# Mutating a minibinder against a cupin protein

The target is a quercetin dioxygenase-like cupin family protein from Deinococcaceae, or possibly one domain of it: MTDIDLLIEQARGPYTQAEISVVNDHAVSLSVFEGQYPWHRHPESDETFVCLRGCLVLEVEGQLEVRLQPGGVYTVPAGVAHRSRGEGRTANLSIGVRERVTEMLE

The starting design is an 83-residue minibinder: GRKVYTLRQLGADTYEVKRDDITLLARIDDDGEVSLELDSGSVEPSPALLARVKDLVRIYAAFEGPAHDSKNPVRINNYPAAQ

The binder's first strand pairs with the target's C-terminal strand, from T102 to E106, while its fifth strand meets target T16 and Q17. A binder helix rests against target Y15, Y37 and P38, near the charged E47 and R100.

All structures and binding effects here are computed, and confirming them would take experiments. Each candidate is compared with the parent sequence, the best design up to that point.

## E to D at position 64, P to W at 73, A to F at 82

Predicted affinity is lower with these three mutations. In the parent, binder E64 reaches from the helix to hydrogen-bond with target Y37 and form a salt bridge with R100, while binder P73 and A82 make little or no contact. The shorter aspartate may not reach those partners, but the candidate has no reliable modelled pose, and any of the three could be responsible.

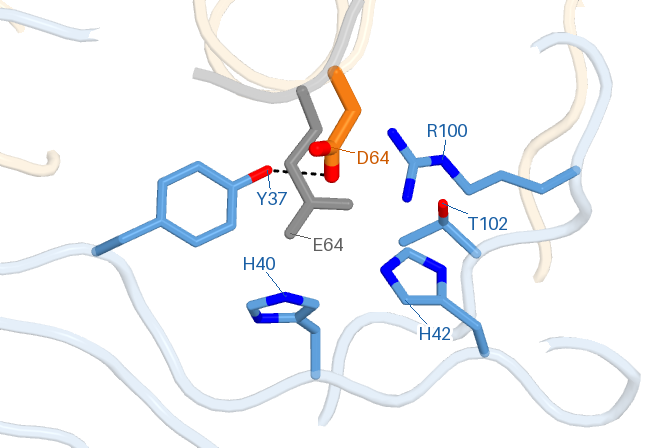
E to D at position 64 near target Y37 and R100, with the old side chain gray, the new one orange and target residues blue. In every panel, a dashed line is a polar contact in that particular model; the text follows the consensus of the predictions, so the two can differ.

## E to W at position 64

Tryptophan alone at this position lowers predicted affinity, and again the binder cannot be placed with confidence. A bulky neutral ring cannot replace glutamate's salt bridge to target R100, and it may also crowd this polar site.

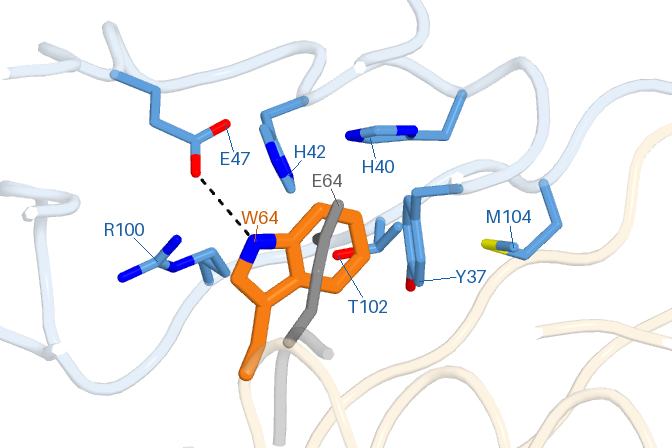
E to W at position 64 among target Y37, H40, H42 and R100.

## L to F at position 7

With phenylalanine here, predicted affinity is much higher. Like leucine, it pairs its backbone with target T102 and rests against M104. Elsewhere, binder E64 gains contact with target T102, and binder L56 leaves M104. The broad ring may cover the methionine better, though the contacts alone do not explain so large a gain. This candidate becomes the parent sequence.

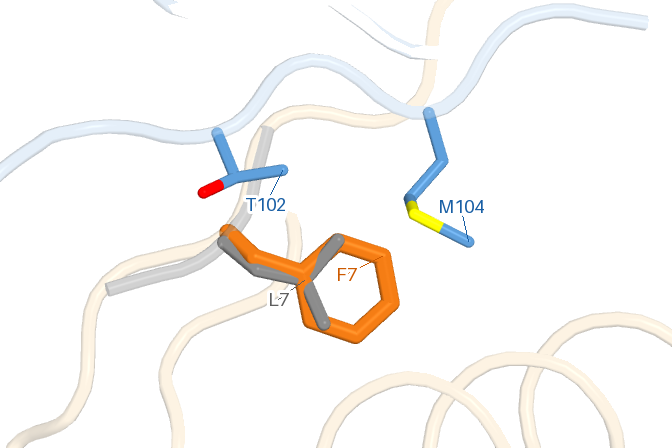
L to F at position 7 beside target T102 and M104.

## P to F at position 66, H to R at 68, P to E at 80

These three loop mutations leave predicted affinity about the same. Where binder P66 only grazes target Q17, F66 lies against R98. Binder R68 adds a salt bridge to target E99, and position 80 stays out of steady contact. Exposed salt bridges often gain little over contact with water, which may apply here. The parent is retained.

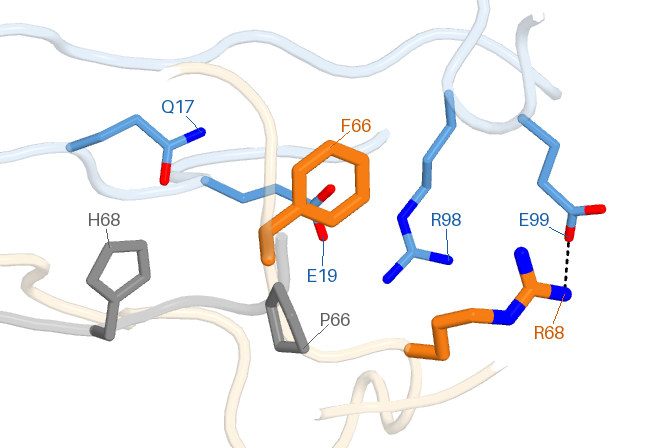
P to F at position 66 and H to R at 68 near target R98 and E99, with the old binder overlaid on the new pose.

## Y to D at position 60

Aspartate at this helix position gives much lower predicted affinity. Binder Y60 sits against target T102, which D60 hardly reaches, and binder E64 loses its hold on target Y37 and its packing against T102. New contacts at binder positions 7, 56 and 62 do not compensate. Losing the ring's surface and adding a negative charge one turn from E64 are both plausible costs.

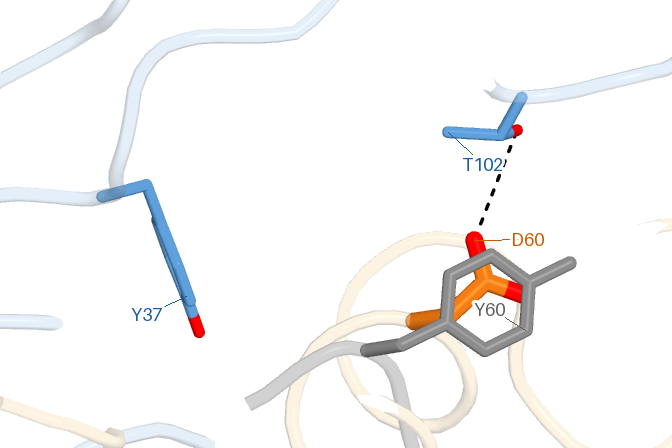
Y to D at position 60 near target Y37 and T102.

## G to A at position 65, N to H at 78, P to E at 80

Together, these loop mutations raise predicted affinity. Binder N78 has no stable contact in the parent, whereas H78 lies against target R12 and T16, hydrogen-bonding to T16 and the R12 backbone. Binder A65 keeps glycine's backbone bond to target Q17, and E80 brushes target P14. Binder E64 also switches its hydrogen bonds from target Y37 and T102 to H40 and H42.

The ring of H78 suits both packing and hydrogen bonding, but its contribution is not isolated. All three mutations carry forward.

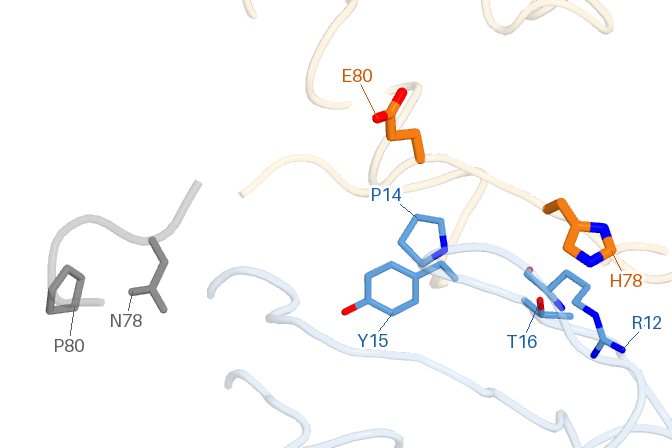
N to H at position 78 and P to E at 80 near target R12, P14 and T16, with the old binder overlaid on the new pose.

## F to K at position 63

Predicted affinity falls with this lysine. Binder F63 extends from the helix to target Y15 and Y37, while K63 keeps only Y37. In this setting, a flexible charged chain seems to cover the two tyrosines less well than a ring does.

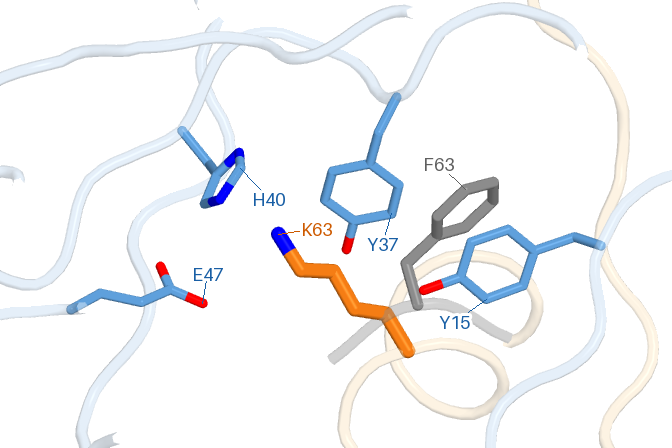
F to K at position 63 near target Y15, Y37 and E47.

## I to Y at position 59, F to K at 63, P to F at 66

This combination also has lower predicted affinity than the parent. Binder Y59 keeps isoleucine's contacts with target Y37 and P38 and adds a backbone hydrogen bond to Y37. Binder K63 touches both target tyrosines and forms a salt bridge with E47, though close to the positive R100. Binder F66 settles against target R98 and E99.

Binder E64 does stop packing against target Y37, but the contacts are mostly gains and do not readily explain the decline.

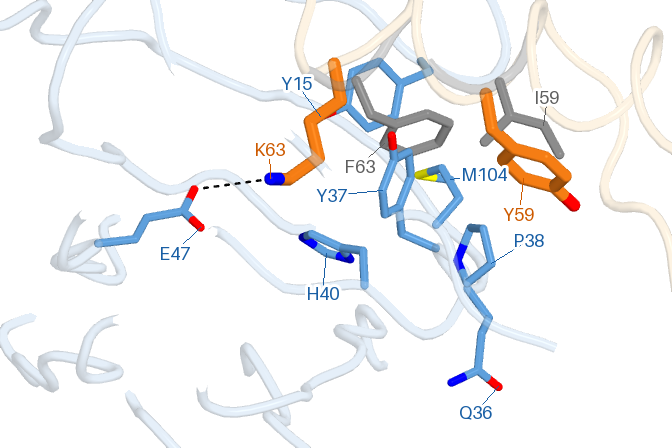
I to Y at position 59 and F to K at 63 near target Y15, Y37, P38 and E47.

## L to E at position 38, I to Y at 59, F to K at 63

Here predicted affinity is much lower. Binder Y59 and K63 pack as in the previous candidate, but without the salt bridge to target E47. Binder position 38, in the fourth strand, makes no lasting target contact as either residue. Replacing its hydrophobic side chain with a charge might disturb the binder's own fold, which interface contacts would not reveal.

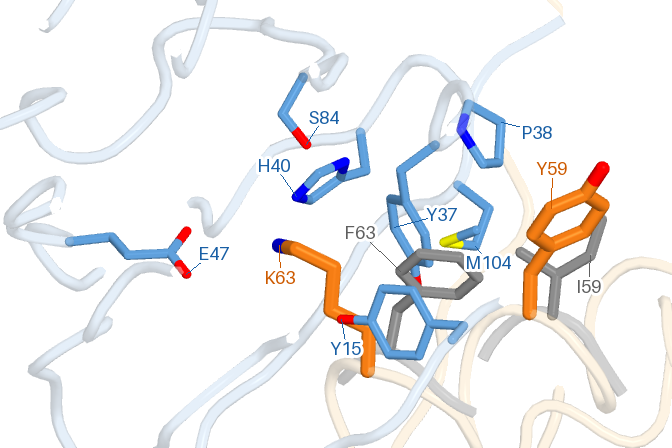
I to Y at position 59 and F to K at 63 beside target Y15, Y37 and P38.

## Y to V at position 5, F to K at 7, N to D at 77

These strand mutations send predicted affinity far lower, and no dependable pose emerges. In the parent, binder Y5, F7 and N77 pair their backbones with target M104, T102 and Q17, respectively, and the two rings lie against E106 and M104. Removing both rings may undermine the packing that supports strand pairing, though D77 could also contribute.

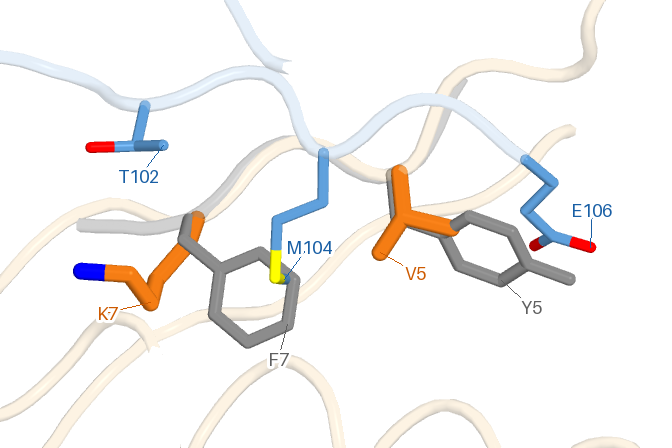
Y to V at position 5 and F to K at 7 along target T102, M104 and E106.

## Y to K at position 5, E to A at 64, A to Y at 81

Predicted affinity again drops sharply, and the binder's placement is uncertain. Alanine cannot reproduce binder E64's bonds to target H40, H42 and R100. Lysine removes the ring beside target E106, and tyrosine adds bulk where binder A81 meets target Y15. These possible costs cannot be separated.

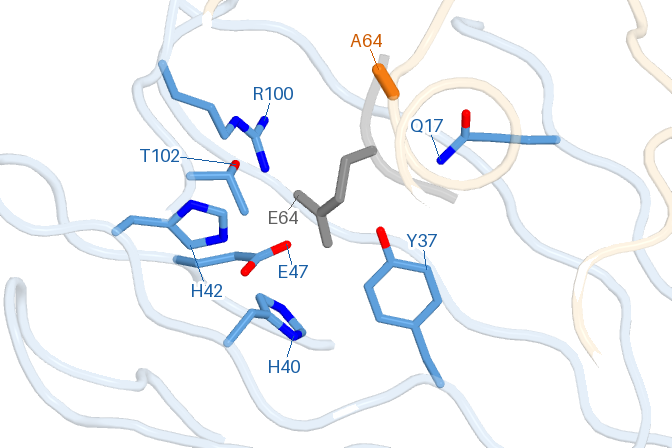
E to A at position 64 near target H40, H42 and R100.

## V to W at position 4, F to Y at 63, E to D at 80

The result is much lower predicted affinity. Binder V4 touches target E103 and L105, and W4 spreads further, onto target H40, R41, A81 and M104. Binder Y63 keeps both tyrosine contacts, and D80 meets target P14. However, binder R2 loses its salt bridge to target E61, and binder E64 its hydrogen bond to H42. The large tryptophan may make its contacts at its neighbours' expense, although it is not tested alone.

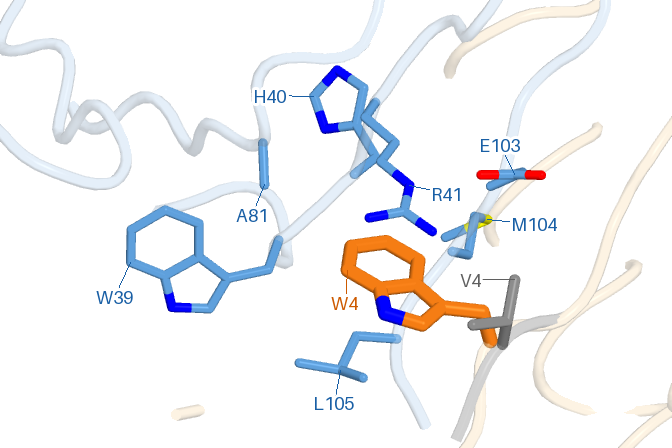
V to W at position 4 among target H40, R41, E103 and L105.

## N to E at position 77

Glutamate here lowers predicted affinity. Binder N77 pairs backbone to backbone with target Q17, whereas E77 loses that bond and only skims target Y15. The longer, charged side chain may shift the strand, showing how a side-chain change can cost a backbone interaction.

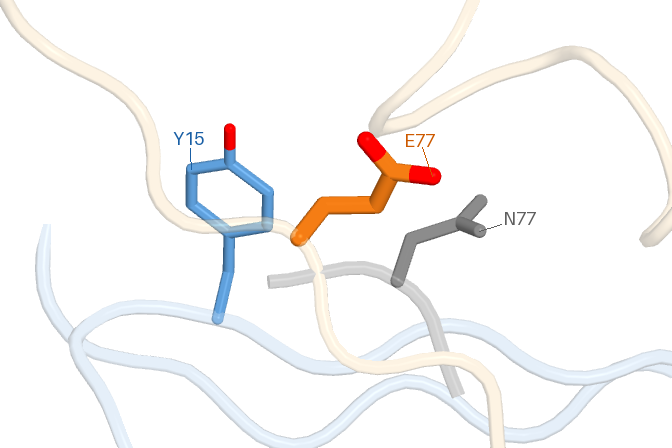
N to E at position 77 near target Y15, with the old binder overlaid on the new pose.

## F to K at position 63, P to F at 66, I to N at 76

Predicted affinity is higher with this set. Binder K63 retains contact with target Y15 and Y37, adding a backbone hydrogen bond to Q17 and a salt bridge to E47, despite the nearby R100. Binder F66 covers target R98 and E99, where proline makes only glancing contact. Binder N76 gives up isoleucine's contact with target T16.

The same K63 and F66 give lower predicted affinity when paired with Y59 and I76, even with the E47 salt bridge. Their value therefore seems to depend on keeping I59, introducing N76, or both. All three mutations enter the parent sequence.

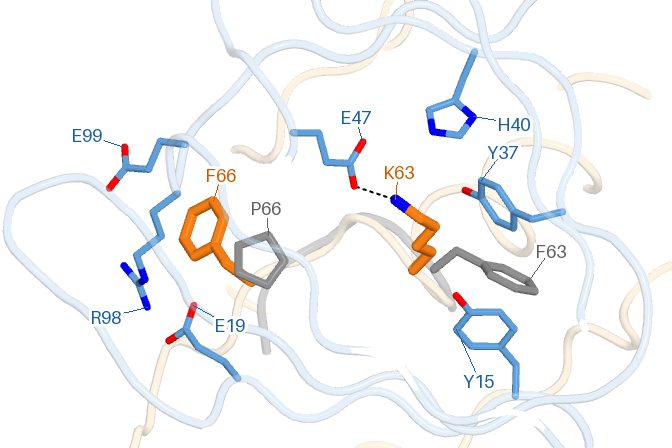
F to K at position 63 and P to F at 66 near target Y15, Y37, E47, R98 and E99.

## K to R at position 3, F to S at 66, N to F at 76

Against the new parent, predicted affinity is much lower. Binder R3 preserves the backbone pairing with target E106, and F76 gains contacts with target L7, T16 and A18. But the small S66 cannot cover target R98 and E99, and binder K63 loses its salt bridge to E47. The missing ring at 66, the added bulk at 76, or both may unsettle the interface.

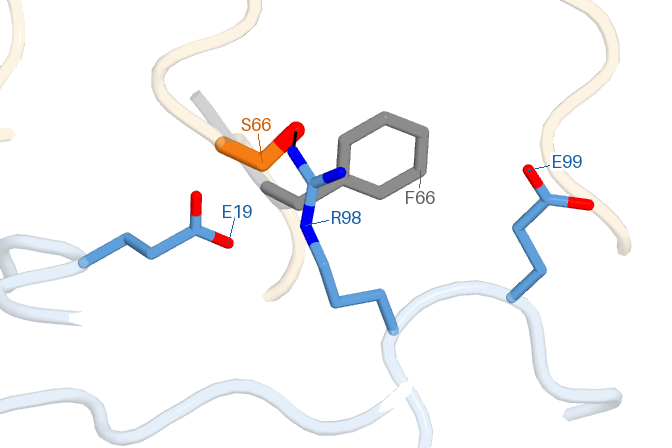
F to S at position 66 near target E19, R98 and E99.

## L to F at position 56, E to L at 64, E to I at 80

These hydrophobic replacements give far lower predicted affinity, and the binder shifts on the target. Binder F56 gains target M104 and E106, while position 80 moves from target P14 to Y15 and Y37. Binder L64 loses glutamate's salt bridge to target R100 and its packing against H42 and T102. The extra nonpolar contact apparently cannot replace that polar anchor.

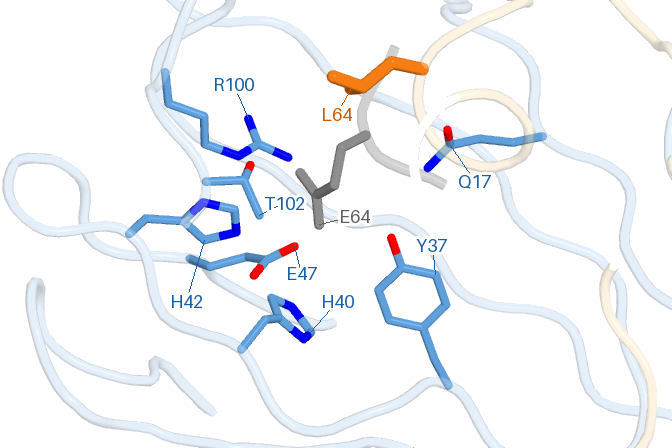
E to L at position 64 near target Q17, H42, R100 and T102.

## What this target wants from a binder

The best design overall is: GRKVYTFRQLGADTYEVKRDDITLLARIDDDGEVSLELDSGSVEPSPALLARVKDLVRIYAAKEAFAHDSKNPVRNNHYEAAQ

It carries F7, K63, A65, F66, N76, H78 and E80. Its predicted affinity is much higher than the starting design's, and its interface is modelled with confidence.

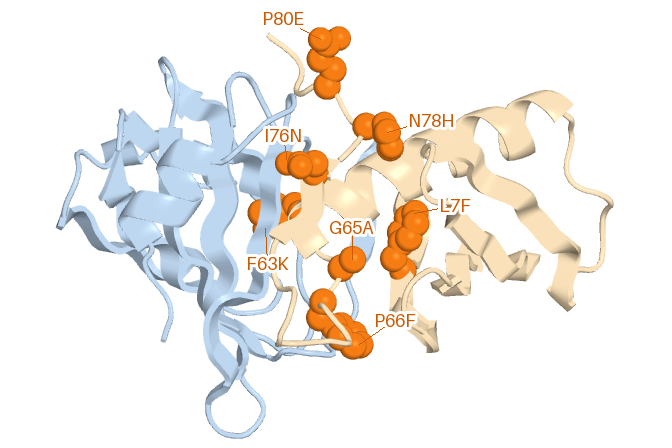
The final complex, with the target pale blue, the binder pale orange and side chains that differ from the start as orange spheres.

The predictions favor a binder strand paired with target T102 to E106, with aromatic rings at binder positions 5 and 7. F7, against target M104, is the only gain traced to a single mutation. The evidence for Y5, and for a compact V4 over tryptophan, comes only from combinations.

On the binder helix, they favor Y60 against target T102, I59 against Y37 and P38, and glutamate at 64 facing R100. Every candidate that replaces E64 has lower predicted affinity. Binder K63 can span the target's tyrosines and reach E47, but it is favored only alongside F66 and N76, with I59 retained.

Beyond the helix, the preferred combinations place a ring at binder position 66 against target R98 and E99, a small polar residue at 76, asparagine at 77 and histidine at 78. The predictions argue against aspartate at 60, glutamate at 77, and adding hydrophobic contacts at the cost of existing salt bridges.